# Design review: a minibinder against a transposase InsH N-terminal domain-containing protein

The target is a transposase InsH N-terminal domain-containing protein from Leucothrix.

Target sequence: MRLDSNHQLYKLSKRVDWPYLESELSHFFKDNNGAQHRFMAGMVYLKDVSKMSSNEAIQQWGKCPYWRYLCGGSEAVETTEYPYSPQLLDVWTRSLEGEGYEVLINALIRLPSRALLETAH

Starting binder sequence: MPERVLLVRVRITARGRPYYVEVAQQGRSFVITLRDADGRVLAEGRADAFWYTEDTIIEVIAEVFPDPEVLEENKEAVEDVFAAAHRRVLRSRN

Here is the predicted structure of the unmutated complex.
């Protein structure tokens, strides 16, 4: 079975310029234990946009092929074991704190083309 | 129920009149509201994950304005709402 191209995470995965993201994030991820930048950035993104703990995000990655695809997996739907220590996701998140997180946001998401009303605090 | 936190509000135009699309976060879910200029809620939708909010924005607008030309006229605004909300949800992660 292949992934559904209409799934929003599939579409997001296709829109991201992954070589650009890798270039912009490379110096924030020092001791990455061999993990690819797409994997690290994808996991931090999915965890934070979903408001999950690292352990919850890791379980979702194992269950959801669209999470795996965003993080650099194949289009196959087979369940896969998470390949890293759960503690590394916390390390990757901390590596981006501050400047690196803004770089992550800008690598994933285009700036809006017009001014927007903003009332949130 | 978790408190509803407004992420973004963007003006759209239908038949020459302004309307407002709001995306708010409520816990792990997202609420999309279409309001008229007087602040009255015309339609509301809920997305269980952020990546469904773009479709939910479209659905909420189409519920009130089924003429597809309204969505086409506001295509850029819908994309801007989604992008701005996306950036906001990531910045509010702490």
């Amino acid at each position: 079975m292949r992934l559904d191209s209409n799934h929003q995470l599939y579409k997001l995965s296709k829109r991201v310029d992954w070589p650009y993201l890798e270039s912009e994030l490379s110096h924030f991820f020092k001791d990455n234990n061999g993990a690819q930048h797409r994997f690290m950035a994808g996991m931090v993104y999915l965890k934070d946009v979903s408001k999950m703990s690292s352990n919850e995000a890791i379980q979702q990655w194992g269950k959801c092929p669209y999470w795996r695809y965003l993080c650099g997996g194949s289009e196959a739907v087979e369940t896969t074991e998470y390949p890293y220590s759960p503690q590394l996701l916390d390390v990757w998140t901390r590596s981006l704190e501050g400047e690196g997180y803004e770089v992550l946001i800008n690598a994933l998401i285009r700036l809006p083309s017009r001014a927007l009303l903003e009332t949130a605090h | 129920m978790p408190e509803r936190v407004l992420l973004v509000r963007v003006r759209i135009t239908a038949r020459g009149r302004p309307y407002y699309v709001e995306v708010a976060q409520q816990g792990r879910s997202f609420v999309i509201t279409l309001r008229d200029a007087d602040g009255r809620v015309l339609a509301e939708g809920r997305a269980d994950a952020f990546w469904y909010t773009e479709d939910t924005i479209i659905e909420v607008i189409a519920e009130v304005f089924p003429d597809p030309e309204v969505l086409e006229e506001n295509k850029e605004a819908v994309e801007d709402v989604f992008a701005a909300a996306h950036r906001r949800v990531l910045r509010s992660r702490n």

All structures and binding changes here are a model's predictions for each candidate's interface, and none is measured.

## Arg28Asp

When it comes to Arg28Asp, predicted binding gets far worse. Arg28, in a binder loop, forms a salt bridge with target Glu56. Aspartate is shorter, shares the glutamate's charge and finds no lasting partner, which probably explains the drop. The starting sequence remains the working design.

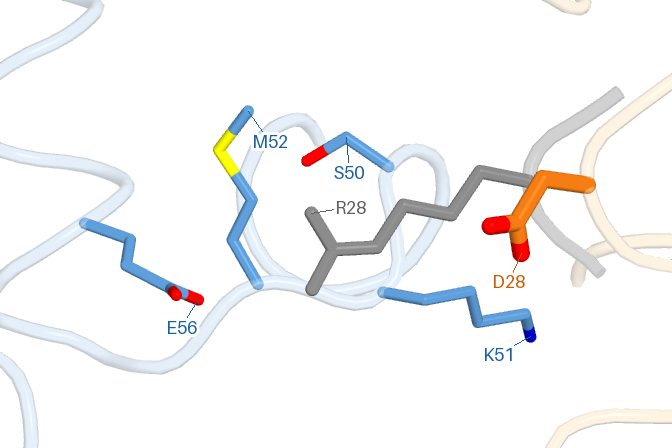
Arg28Asp beside target Lys51 and Glu56, with the old side chain gray, the new one orange and target residues blue. Only one of the repeated predictions is pictured each time, with dashes for its possible hydrogen bonds; the text follows the consensus of the predictions, so the two can differ.

## Ala83Met and Arg91Tyr

Ala83Met with Arg91Tyr seems to diminish predicted affinity, and neither is kept. In the binder's second helix, Met83 gains packing against target Ile109, Leu111 and Pro112, while Tyr91 trades a salt bridge to target Glu102 for a hydrogen bond and packing. Binder Arg93 also loses its bridge to target Asp48. The lost charge pairs may outweigh the added packing.

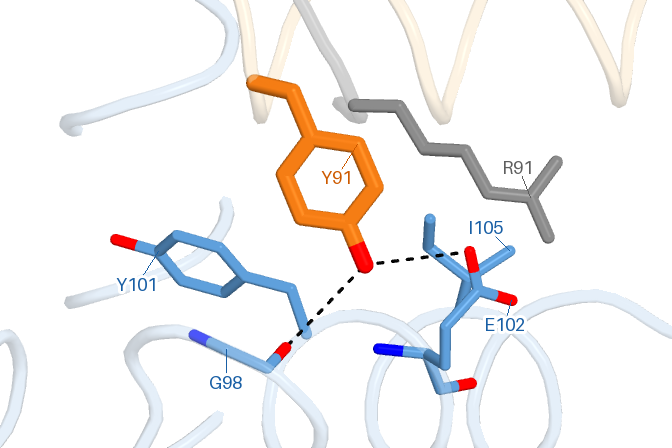
Arg91Tyr near target Tyr101, Glu102 and Ile105.

## His86Tyr

His86Tyr pushes modelled binding sharply downward and is dropped. From the second helix, binder His86 hydrogen-bonds to target Tyr45 and rests against it and Ile109. The larger tyrosine may not fit, although the model cannot place this candidate reliably.

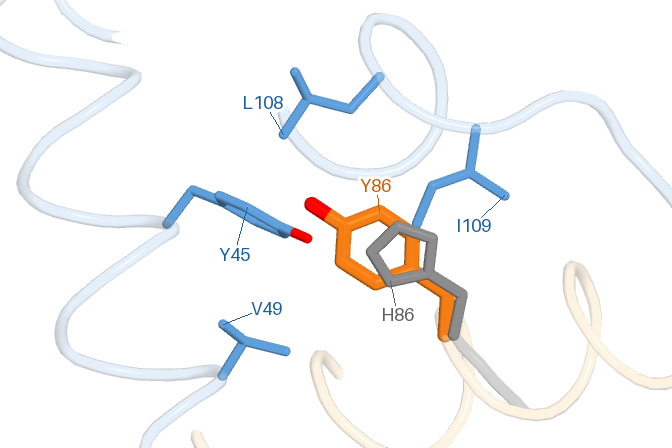
His86Tyr laid onto the earlier pose, near target Tyr45 and Ile109.

## Leu6Phe and Trp51Ile

For Leu6Phe with Trp51Ile, the predicted consequence is much weaker binding, so both are discarded. Leu6, on the binder's first strand, meets target Thr119. Binder Trp51, on the first helix, nestles among target Gln8, Leu9, Leu46, Val49 and Trp67. Isoleucine probably cannot fill that largely hydrophobic site, but the new pose is uncertain and either edit could contribute.

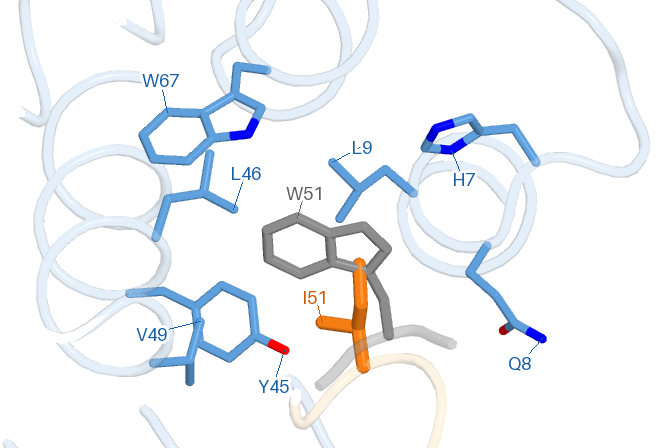
Trp51Ile among target Gln8, Leu9, Leu46, Val49 and Trp67.

## Leu6Ser and Phe30Ile

With Leu6Ser and Phe30Ile, computed binding gets far worse, and the working design stands. Before editing, binder Leu6 lies against target Thr119, and the third strand's Phe30 grazes target Val49. Shrinking both hydrophobic side chains may loosen the binder's fold, but no dependable pose emerges to test that idea.

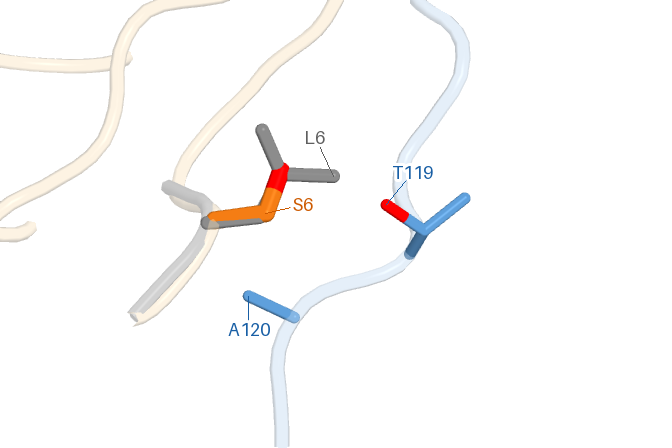
Leu6Ser laid onto the earlier pose, beside target Thr119 and Ala120.

## Tyr52Leu and Leu90Val

Tyr52Leu with Leu90Val seems to reduce predicted affinity greatly, and neither is retained. Tyr52, in the binder's first helix, only brushes target His7, whereas Leu90, in the second, sits among target Tyr45, Val49, Tyr101 and Ile105. Valine may be too short for that patch, though the candidate's placement is doubtful.

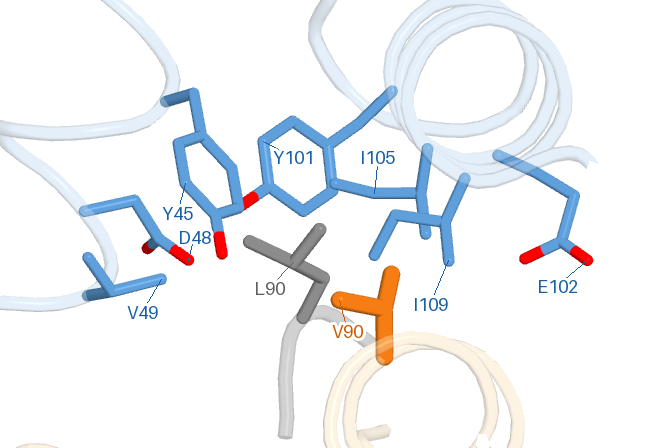
Leu90Val near target Tyr45, Val49, Tyr101 and Ile105.

## Arg28Asp and Val70Tyr

Arg28Asp with Val70Tyr drives modelled binding steeply downward, so both are set aside. Val70, in the binder's second helix, has no consistent target partner, and the candidate's pose is unresolved. Replacing the arginine that pairs with target Glu56 is already costly alone, so the tyrosine's effect is unclear.

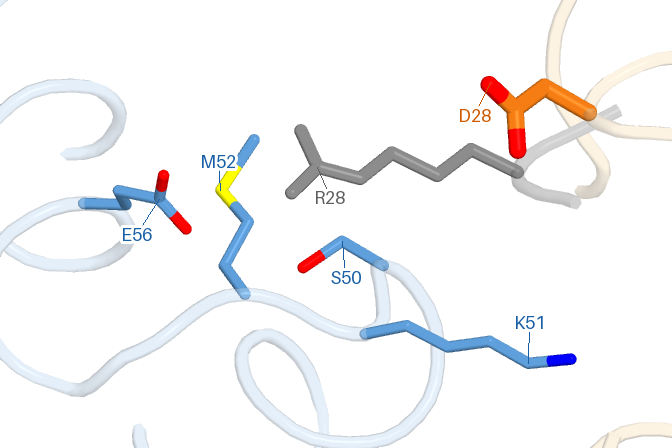
Arg28Asp near target Lys51, Met52 and Glu56.

## Val10Phe and Leu90Val

For Val10Phe with Leu90Val, the computed result is far poorer binding, and the working design is unchanged. On the binder's first strand, Phe10 exchanges a faint contact with target Leu116 for packing against Leu117. Binder Val90 keeps target Tyr101 and Ile105 but loses Tyr45 and Val49, a plausible source of the decline.

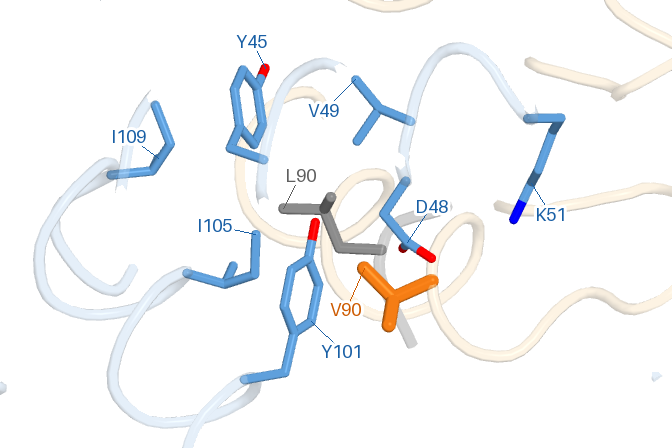
Leu90Val with target Tyr45, Val49, Tyr101 and Ile105.

## Val81Ile

When it comes to Val81Ile, predicted binding gets better, and the edit joins the working design. Val81, in the binder's second helix, makes no persistent target contact, and isoleucine only skims target Leu116. That hardly explains the gain; the extra carbon may improve packing within the binder.

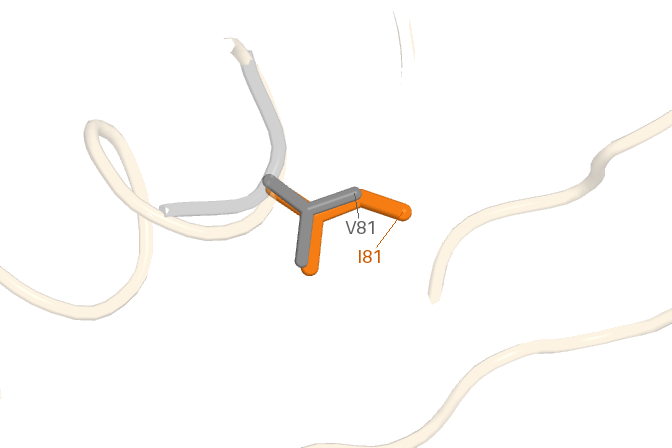
Val81Ile, with no target residue close enough to be drawn.

## Val10Trp and Leu90Tyr

Val10Trp with Leu90Tyr seems to weaken modelled affinity severely, and both are dropped. Binder Val10 rests on target Leu116 in the working design, while tryptophan meets target Glu118 and Thr119. Binder Tyr90 leaves the hydrophobic patch and merely grazes target Asp48. The binder shifts, and its Phe50 loses target Val49, suggesting that one or both new rings are too bulky.

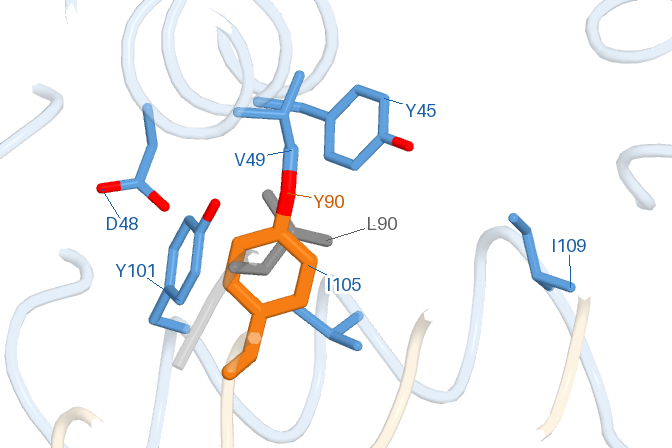
Leu90Tyr near target Tyr45, Asp48, Val49 and Ile105.

## Leu90Val

Alone, Leu90Val pushes predicted binding far downward and is not kept. Valine still reaches target Tyr45, Val49 and Ile105 but loses Asp48, and binder Arg87 loses a hydrogen bond to the backbone of target Arg110. The shorter side chain probably fills the patch less snugly, which could also account for both earlier candidates carrying it.

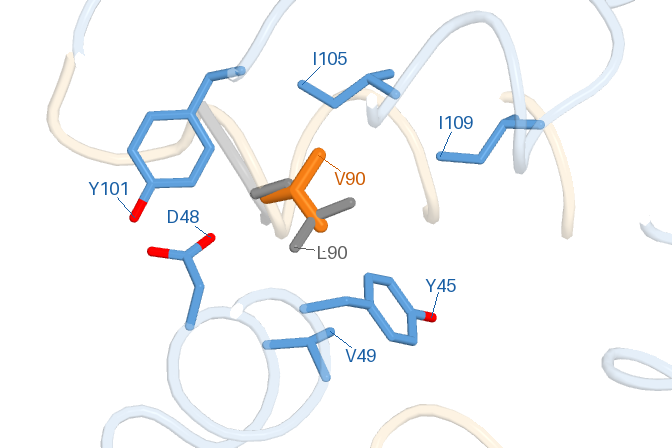
Leu90Val beside target Tyr45, Asp48, Val49 and Ile105.

## Glu54Pro

For Glu54Pro, the expected consequence is much worse binding, so glutamate stays. In the binder's first helix, proline turns a marginal contact with target Gln8 into packing, and binder Trp51 gains target His7. These contacts do not explain the loss. Proline, which lacks a backbone amide hydrogen, may distort the helix.

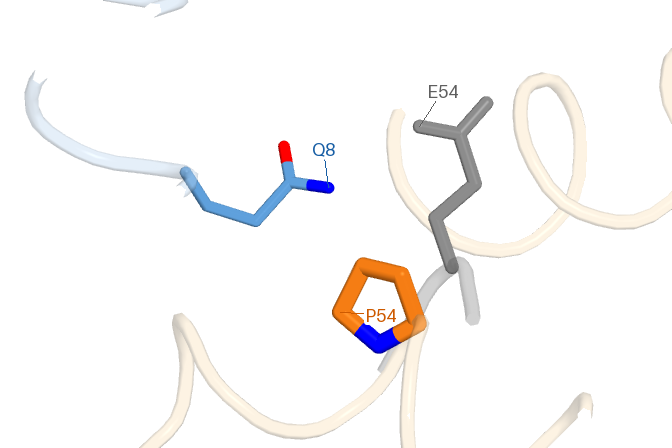
Glu54Pro beside target Gln8.

## Leu90Ile

With Leu90Ile, computed binding gets far worse, and leucine remains. Binder Leu90 fits against target Tyr45, Asp48, Val49 and Ile105, whereas this candidate cannot be placed reliably. Isoleucine is the same size but branches nearer the backbone, so shape appears to matter as well as hydrophobicity.

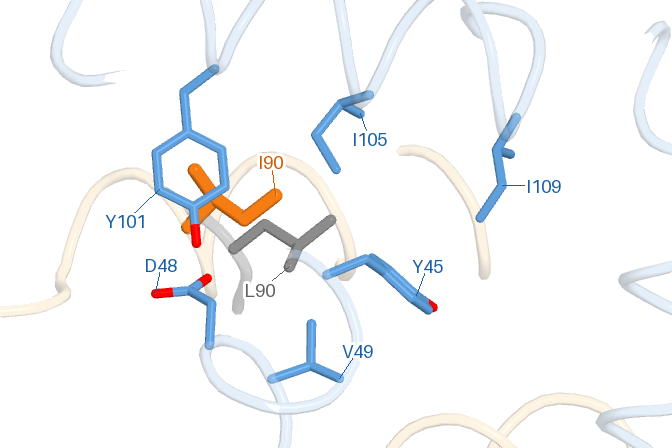
Leu90Ile near target Tyr45, Asp48, Val49 and Ile105.

## Gln25Glu and Arg88Lys

Gln25Glu with Arg88Lys seems to enhance predicted affinity greatly, and both enter the working design. Binder position 25, on the second strand, only brushes target Lys51 before and after, and position 88, in the second helix, has no regular partner either way. Elsewhere, binder Arg28 gains packing against target Lys51, and binder Arg93 swaps its salt bridge with target Asp48 for hydrogen bonds to the backbone of Asp48 and Val49. A negative charge near Lys51 may help, but neither edit is tested alone.

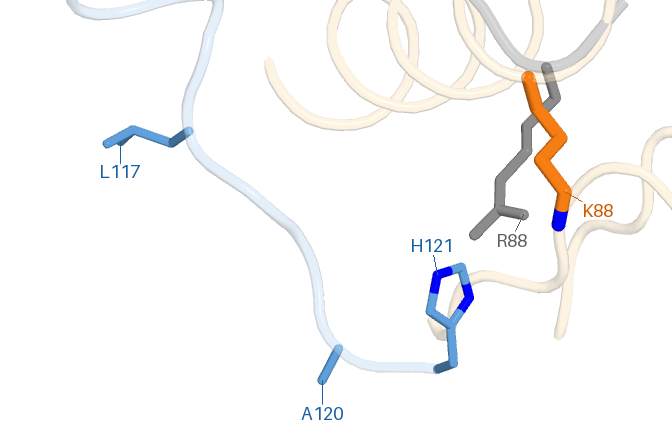
Arg88Lys with target Leu117, Ala120 and His121.

## Glu25Asp and Phe82Leu

Glu25Asp with Phe82Leu sends modelled binding sharply downward, and neither is kept. Binder Asp25 forms a salt bridge with target Lys51, while position 82, in the second helix, moves its faint contact from target Arg15 to Ile109. The pose shifts, and binder Arg28 loses its hold on target Lys51 and Glu56. That loss may outweigh the new contacts.

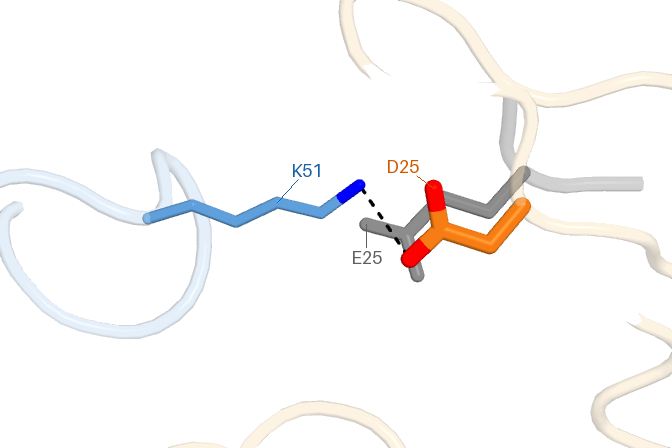
Glu25Asp beside target Lys51.

## Asp80Glu

For Asp80Glu, the prediction is that binding roughly holds, and the working design keeps aspartate. In the binder's second helix, the longer glutamate lies against target Leu116, which aspartate scarcely reaches. The charge is unchanged, and the added packing appears to count for little.

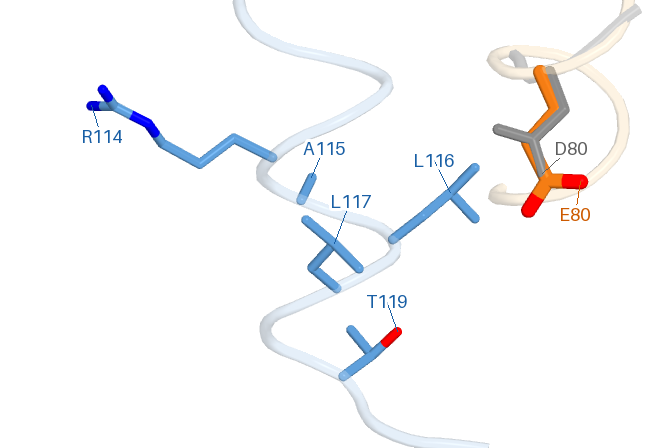
Asp80Glu near target Arg114 and Leu116.

## The final design

The best design carries Gln25Glu, Val81Ile and Arg88Lys. It has a confidently modelled interface and is predicted to bind far better than the start.

Final binder sequence: MPERVLLVRVRITARGRPYYVEVAEQGRSFVITLRDADGRVLAEGRADAFWYTEDTIIEVIAEVFPDPEVLEENKEAVEDIFAAAHRKVLRSRN

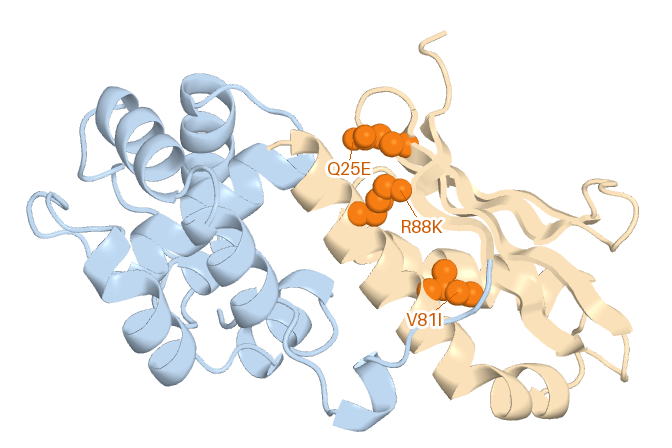
The final complex, with the target pale blue, the binder pale orange and the side chains that differ from the start as orange spheres.

## What the target wants from a binder

The predictions favor two hydrophobic anchors around target Val49. Binder Leu90 also covers target Tyr45 and Ile105, and neither valine nor isoleucine substitutes for it. Binder Trp51 spreads a large ring over target Leu9, Leu46 and Trp67, though its replacement is only tested in a pair. Alongside them, binder position 86 favors histidine, hydrogen-bonded to target Tyr45, over the bulkier tyrosine.

Around this core, the modelled interface uses complementary polar groups. Binder Arg28 pairs with target Glu56, binder Arg91 with target Glu102 and binder Glu54 with target Arg15, while binder Arg87 and Arg93 supply hydrogen bonds. The predicted gains come from conservative edits with little direct contact: Ile81, and Glu25 together with Lys88. The predictions argue against aspartate at binder position 28, proline at 54, and edit pairs that add new contacts at the expense of the Leu90 patch or the Arg28 salt bridge.